# Side-chain replacements in a minibinder against a GIY-YIG domain-containing protein

The target was a GIY-YIG domain-containing protein from Sphingomonadaceae.

Target sequence: MIERTPCVYILANRYNGAMYVGVTSNLIGRVLQHREGRFDGHTKKYGILRLVHFEIADTMDAAITREKQLKRWRREWKRNLIEAHNPMWNDLAVGFGLPSLPVALDRTADPGTRPG

Starting binder sequence: QKKLSIFASPKFITKYEQLIMEIQPGASDYKGAKNQSEIGKIIRKKAKKLSPKQKEKLKKGLVKVGKKMDPSVSEKDFAKYVDKYLEILKKLN

Nothing reported here was measured; every structure and every effect on binding was computed.

## The binder's N-terminal loop and helices

The first variant, I6H/K41S, changed an isoleucine in the binder's N-terminal loop and a lysine in helix 2. Neither had assignable contacts, because the starting design, which served as the baseline, could not be placed reliably on the target. For this variant, predicted affinity declined. Its placement was also uncertain, so contacts offered no explanation, and both replacements were dropped.

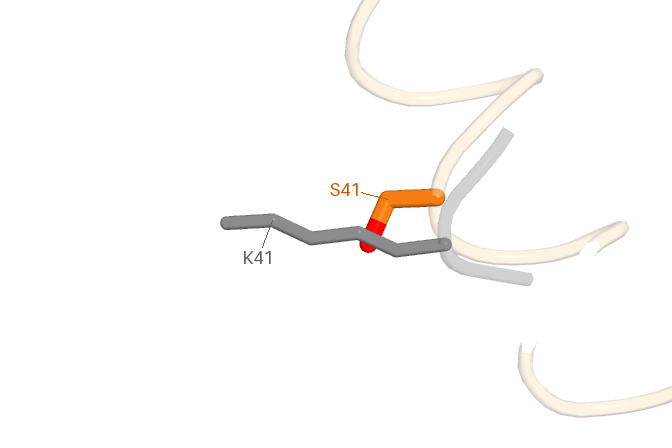
K41S with the old binder laid onto the new pose, the old side chain gray and the new one orange; target residues, blue in other close-ups, are too distant to appear. Throughout, dashed lines are the polar contacts of just the one model drawn; the discussion ignores those that don't recur across predictions.

S9N/R44Q put amide side chains in place of a loop serine and a helix 2 arginine, neither with defined partners. The outcome was a predicted loss of binding. No dependable binding mode emerged, and the effects of the two replacements could not be separated.

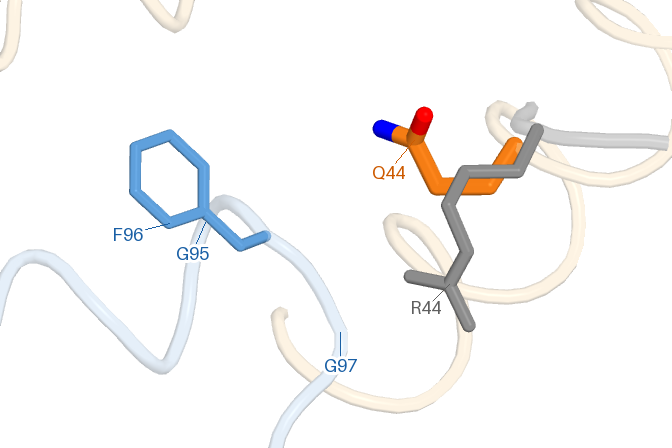
R44Q beside target G95, F96 and G97.

P10V exchanged the proline at the start of helix 1 for a β-branched residue. This lowered the binder's computed affinity. The complex remained ill-defined, but proline often suits the first turn of a helix, and valine may have been a poorer fit there.

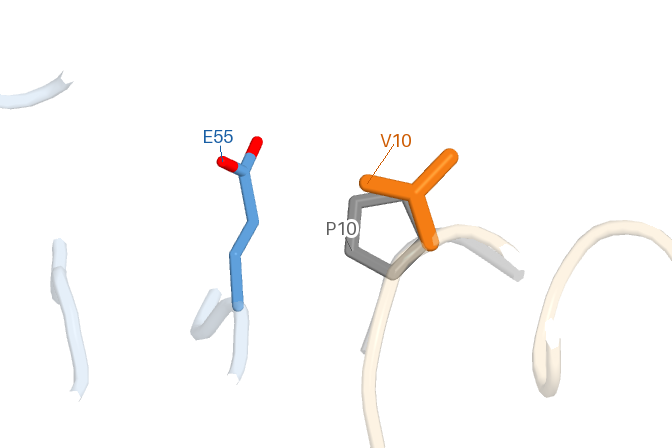
P10V near target E55, with the old binder laid onto the new pose.

P10A placed a smaller side chain at the same site. The model left binding about where it was, still without a settled placement, and proline was retained. Alanine adopts helical geometry more readily than valine, which may explain the difference between the two variants.

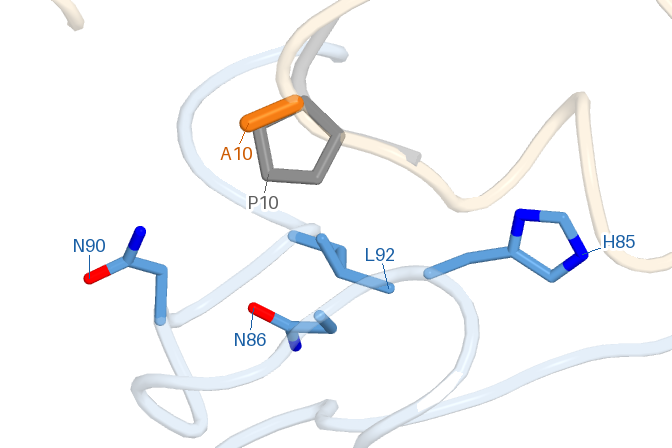
P10A with target H85, N86, N90 and L92.

Q1E gave the binder's first residue, a neutral glutamine, a negatively charged side chain. Predicted affinity fell relative to the baseline. With no trustworthy contacts before or after, the cause stayed unclear.

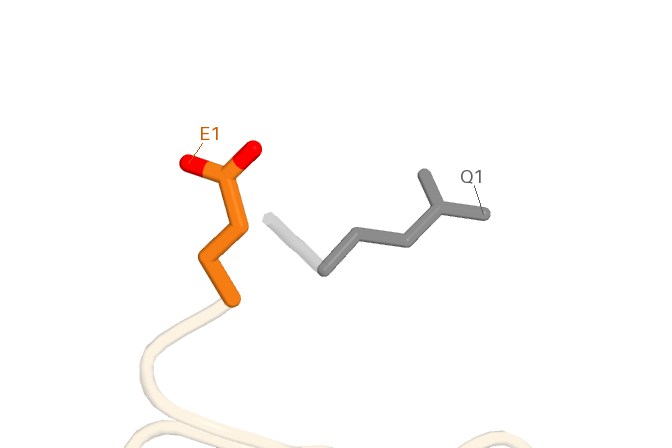
Q1E with the old binder laid onto the new pose and no target residue near enough to draw.

I13F/Y81L added an aromatic ring to helix 1 and removed one from helix 4, at sites with no established contacts. The result was weaker modelled binding. The binder's position was again unresolved, and neither replacement could be blamed individually.

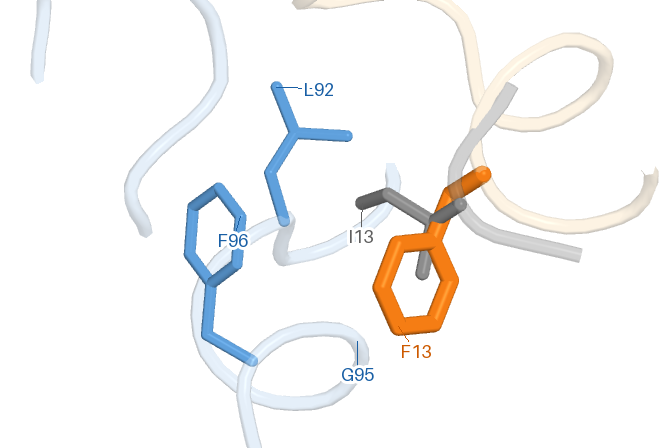
I13F with target L92, G95 and F96.

I6T/S9N made loop position 6 smaller and more polar while changing the nearby serine to asparagine. The pair reduced expected affinity and gave no reliable complex. Both variants that removed I6 had thus fared worse, as had both carrying S9N, although neither position was changed alone.

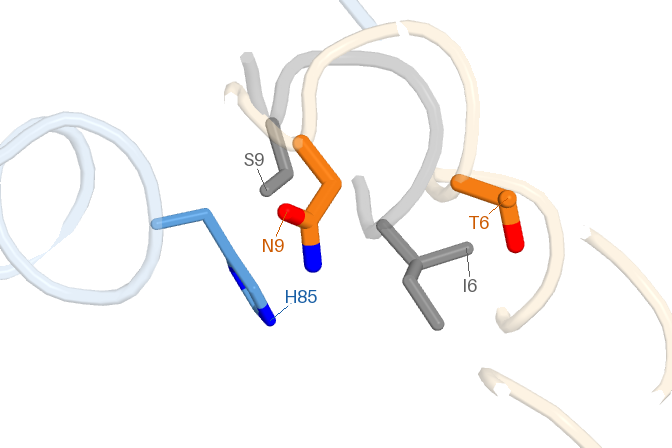
I6T and S9N near target H85.

S37Y replaced a small polar residue in helix 2 with a bulky aromatic one. The model indicated a weaker interface. The ring may have been hard to accommodate, but the geometry was too uncertain to show this.

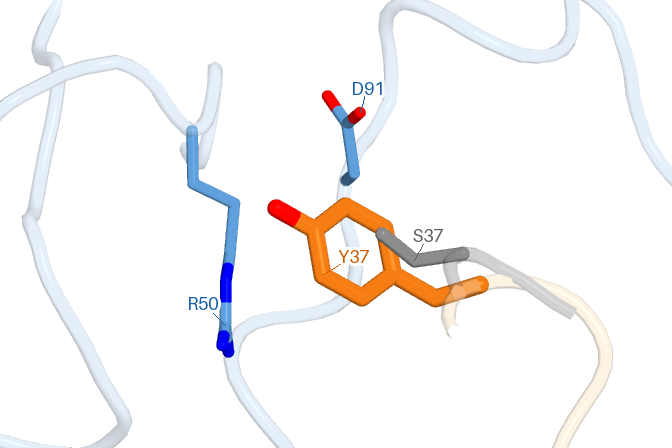
S37Y near target R50 and D91, with the old binder laid onto the new pose.

S5W put the largest aromatic side chain in place of a serine in the N-terminal loop. For this variant, computed affinity declined, with no dependable contacts to explain why. The starting design remained the baseline.

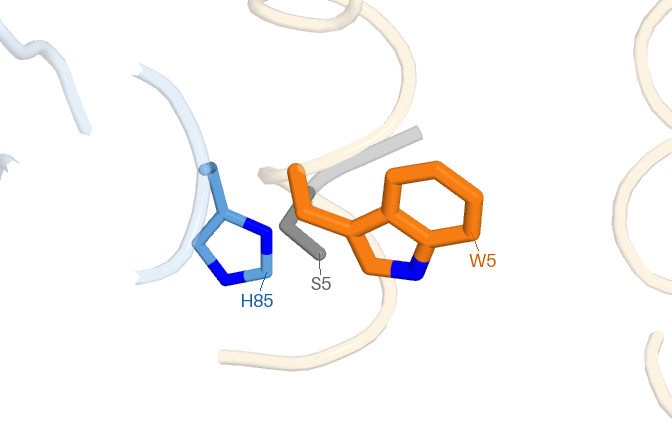
S5W near target H85, with the old binder laid onto the new pose.

## Helix 4 and the binder's N-terminus

Y81F/I88M altered two helix 4 residues that had no defined partners, removing the tyrosine hydroxyl and exchanging a branched side chain for a longer, flexible one. The outcome was a large predicted gain in binding, and the variant became the baseline.

The binder now took up a well-defined position. Its F81 lay against target I56, A57 and D58, where a strand ends, while M88 reached a mostly hydrophobic cluster formed by target T5, L27, I28, F54 and F96. Phenylalanine may have avoided the cost of burying a hydroxyl, and methionine may have fitted the cluster better than isoleucine. Leucine at position 81 had also lacked the hydroxyl, but it lost the ring too and came with a different second replacement. The gain could be credited only to the pair.

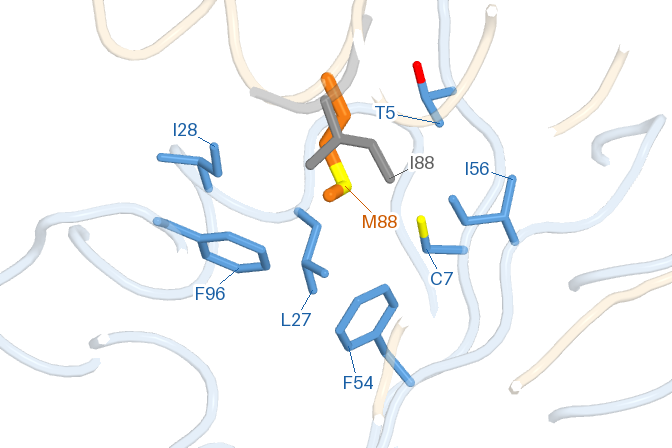
I88M among target T5, C7, L27, I28, F54, I56 and F96.

E87D shortened an acidic helix 4 residue that rested against target E3, close to its negative charge. This kept predicted affinity essentially unchanged, and E87 was retained. Aspartate still touched E3 and carried the same charge, so any repulsion probably persisted.

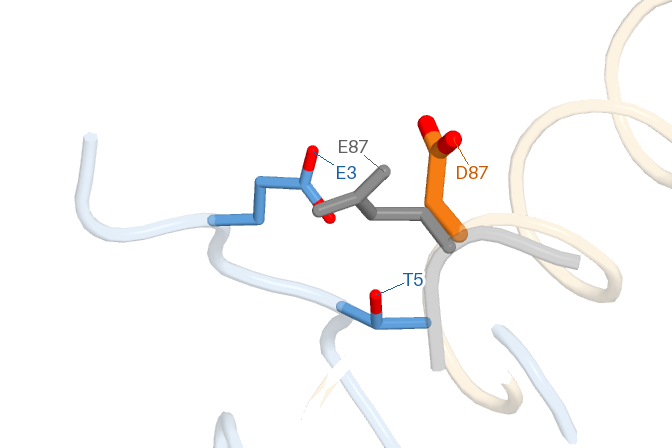
E87D beside target E3 and T5.

K3F replaced a loop lysine that lay against target E55, A57 and R66, with its positive charge near that of the arginine. The model indicated a stronger interface, and K3F joined Y81F/I88M in the baseline. Phenylalanine touched the same residues, probably relieving the repulsion while offering a flat surface to A57 and the aliphatic parts of E55 and R66.

Shifts elsewhere may also have mattered. Binder K80 gained a salt bridge with target D58, and the backbone of binder K84 gained a hydrogen bond to target T5. The binder lost a hydrogen bond from its K2 backbone to target D58, another from its R44 to the backbone of target F96, and the contact of its M88 with target I28.

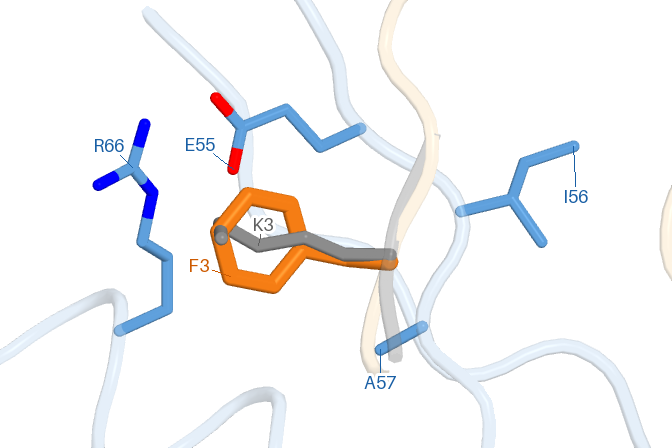
K3F with target E55, I56, A57 and R66.

K2Y/K84Y replaced two more lysines with aromatic residues. Binder K2 had paired backbone to backbone with target D58. Binder K84 had lain along target I56 and D58, hydrogen bonding to the D58 backbone and, through its own backbone, to target T5. For this variant, predicted affinity declined sharply, and the baseline was kept. The binder no longer had a reliable placement. Because the bond at position 2 needed no particular side chain, crowding or lost hydrogen bonding at position 84 seemed the likelier cause, although it was not isolated.

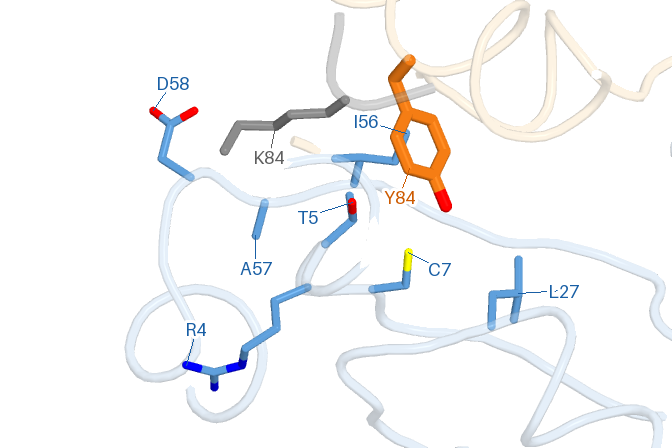
K84Y among target R4, T5, C7, L27, I56, A57 and D58.

## The surface around target F54, I56 and F96

F81R substituted arginine for the ring that covered target I56, A57 and D58. The outcome was a large loss of predicted binding. The defined binding mode disappeared, probably because a charged, strongly hydrated group was a poor partner for the nonpolar side chains of I56 and A57. The nearby acidic D58 apparently did not compensate.

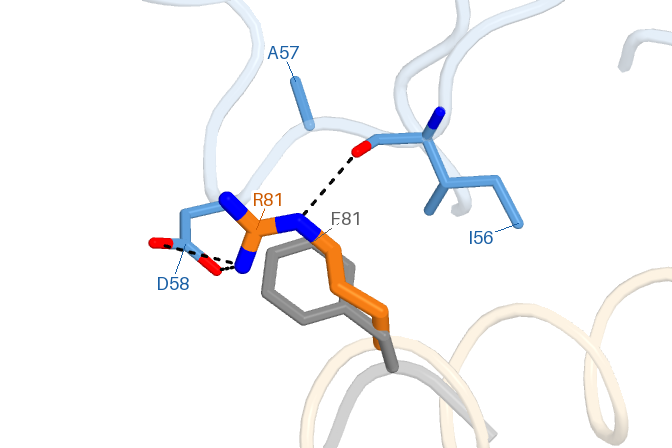
F81R with target I56, A57 and D58.

M88K changed the methionine nestled among target T5, L27, F54 and F96. It lowered computed affinity steeply, and the binder could no longer be positioned with confidence. Lysine resembles methionine in length and flexibility, so the likely cost was burying a charge among hydrophobic residues. Both F81 and M88 stayed in the baseline.

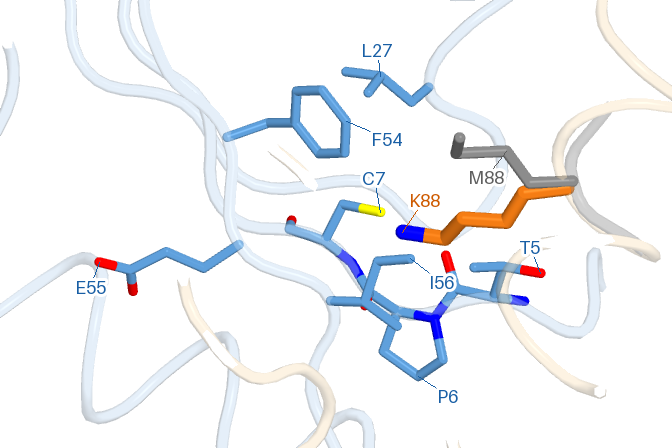
M88K laid onto the earlier design's pose, with target T5, P6, C7, L27, F54, E55 and I56.

K80Y/L89V replaced the helix 4 lysine that formed a salt bridge with target D58 and the leucine that touched target F96. The model indicated a much weaker interface, and the pair was discarded. Y80 still met D58, without the charge pairing, and V89 still met F96. Binder Y85 gained contact with target F96, but binder A8 parted from target H53, binder F81 parted from target D58, and the bond from the K84 backbone to target T5 was lost. The missing salt bridge, the shorter side chain at position 89, or both may have unsettled the fit.

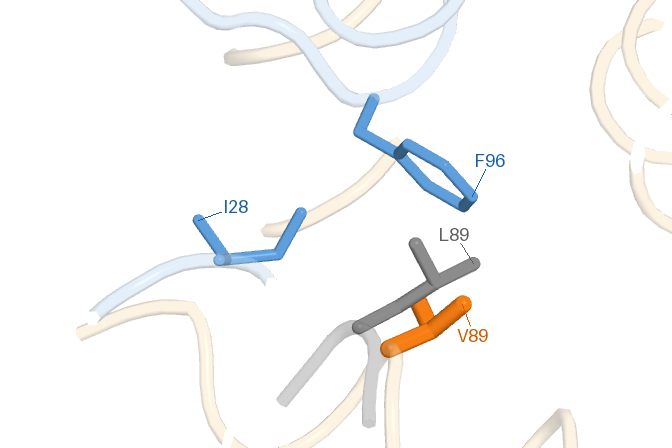
L89V beside target I28 and F96.

F7Y/A8T added hydroxyl groups and bulk to adjacent loop residues. Binder F7 had rested on target F54 and I56, and binder A8 on target H53 and F54. For this variant, predicted affinity fell far below the baseline. No dependable complex remained, which suggested that the fit against this strand tolerated little extra size or polarity at one or both positions.

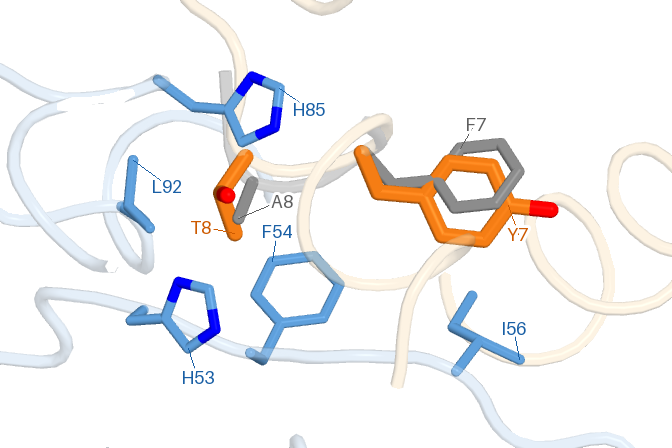
F7Y and A8T laid onto the earlier design's pose, with target H53, F54, I56, H85 and L92.

## The interface as a whole

The best design was K3F/Y81F/I88M, which had a confidently modelled interface and far better predicted binding than the start.

Final binder sequence: QKFLSIFASPKFITKYEQLIMEIQPGASDYKGAKNQSEIGKIIRKKAKKLSPKQKEKLKKGLVKVGKKMDPSVSEKDFAKFVDKYLEMLKKLN

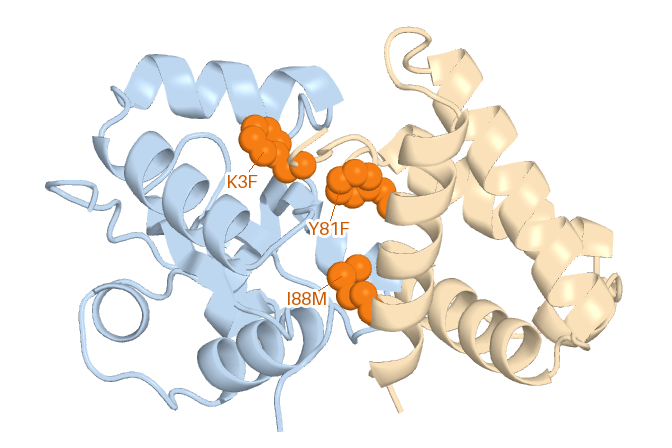
The final complex, with the target pale blue, the binder pale orange and the side chains that differ from the start as orange spheres.

The predictions favored nonpolar coverage of the target strand from H53 to A57 and of the adjoining cluster around target L27 and F96. In helix 4, this meant phenylalanine at position 81 and methionine at 88, with binder Y85 on target I56 and binder L89 and L92 on target F96. In the N-terminal loop, it meant phenylalanine rather than lysine at position 3, facing target R66, and retaining F7 and the small A8 against the strand.

Polar contacts bordered this surface. The backbones of binder K2 and L4 paired with target D58 and I56, respectively, while binder K80 and K84 engaged the charge and the backbone of D58. The predictions argued most directly against positive charge at positions 81 and 88. On the evidence of paired replacements only, they also favored keeping the lysines around target D58, keeping leucine at position 89, and avoiding larger, hydroxyl-bearing side chains at positions 7 and 8.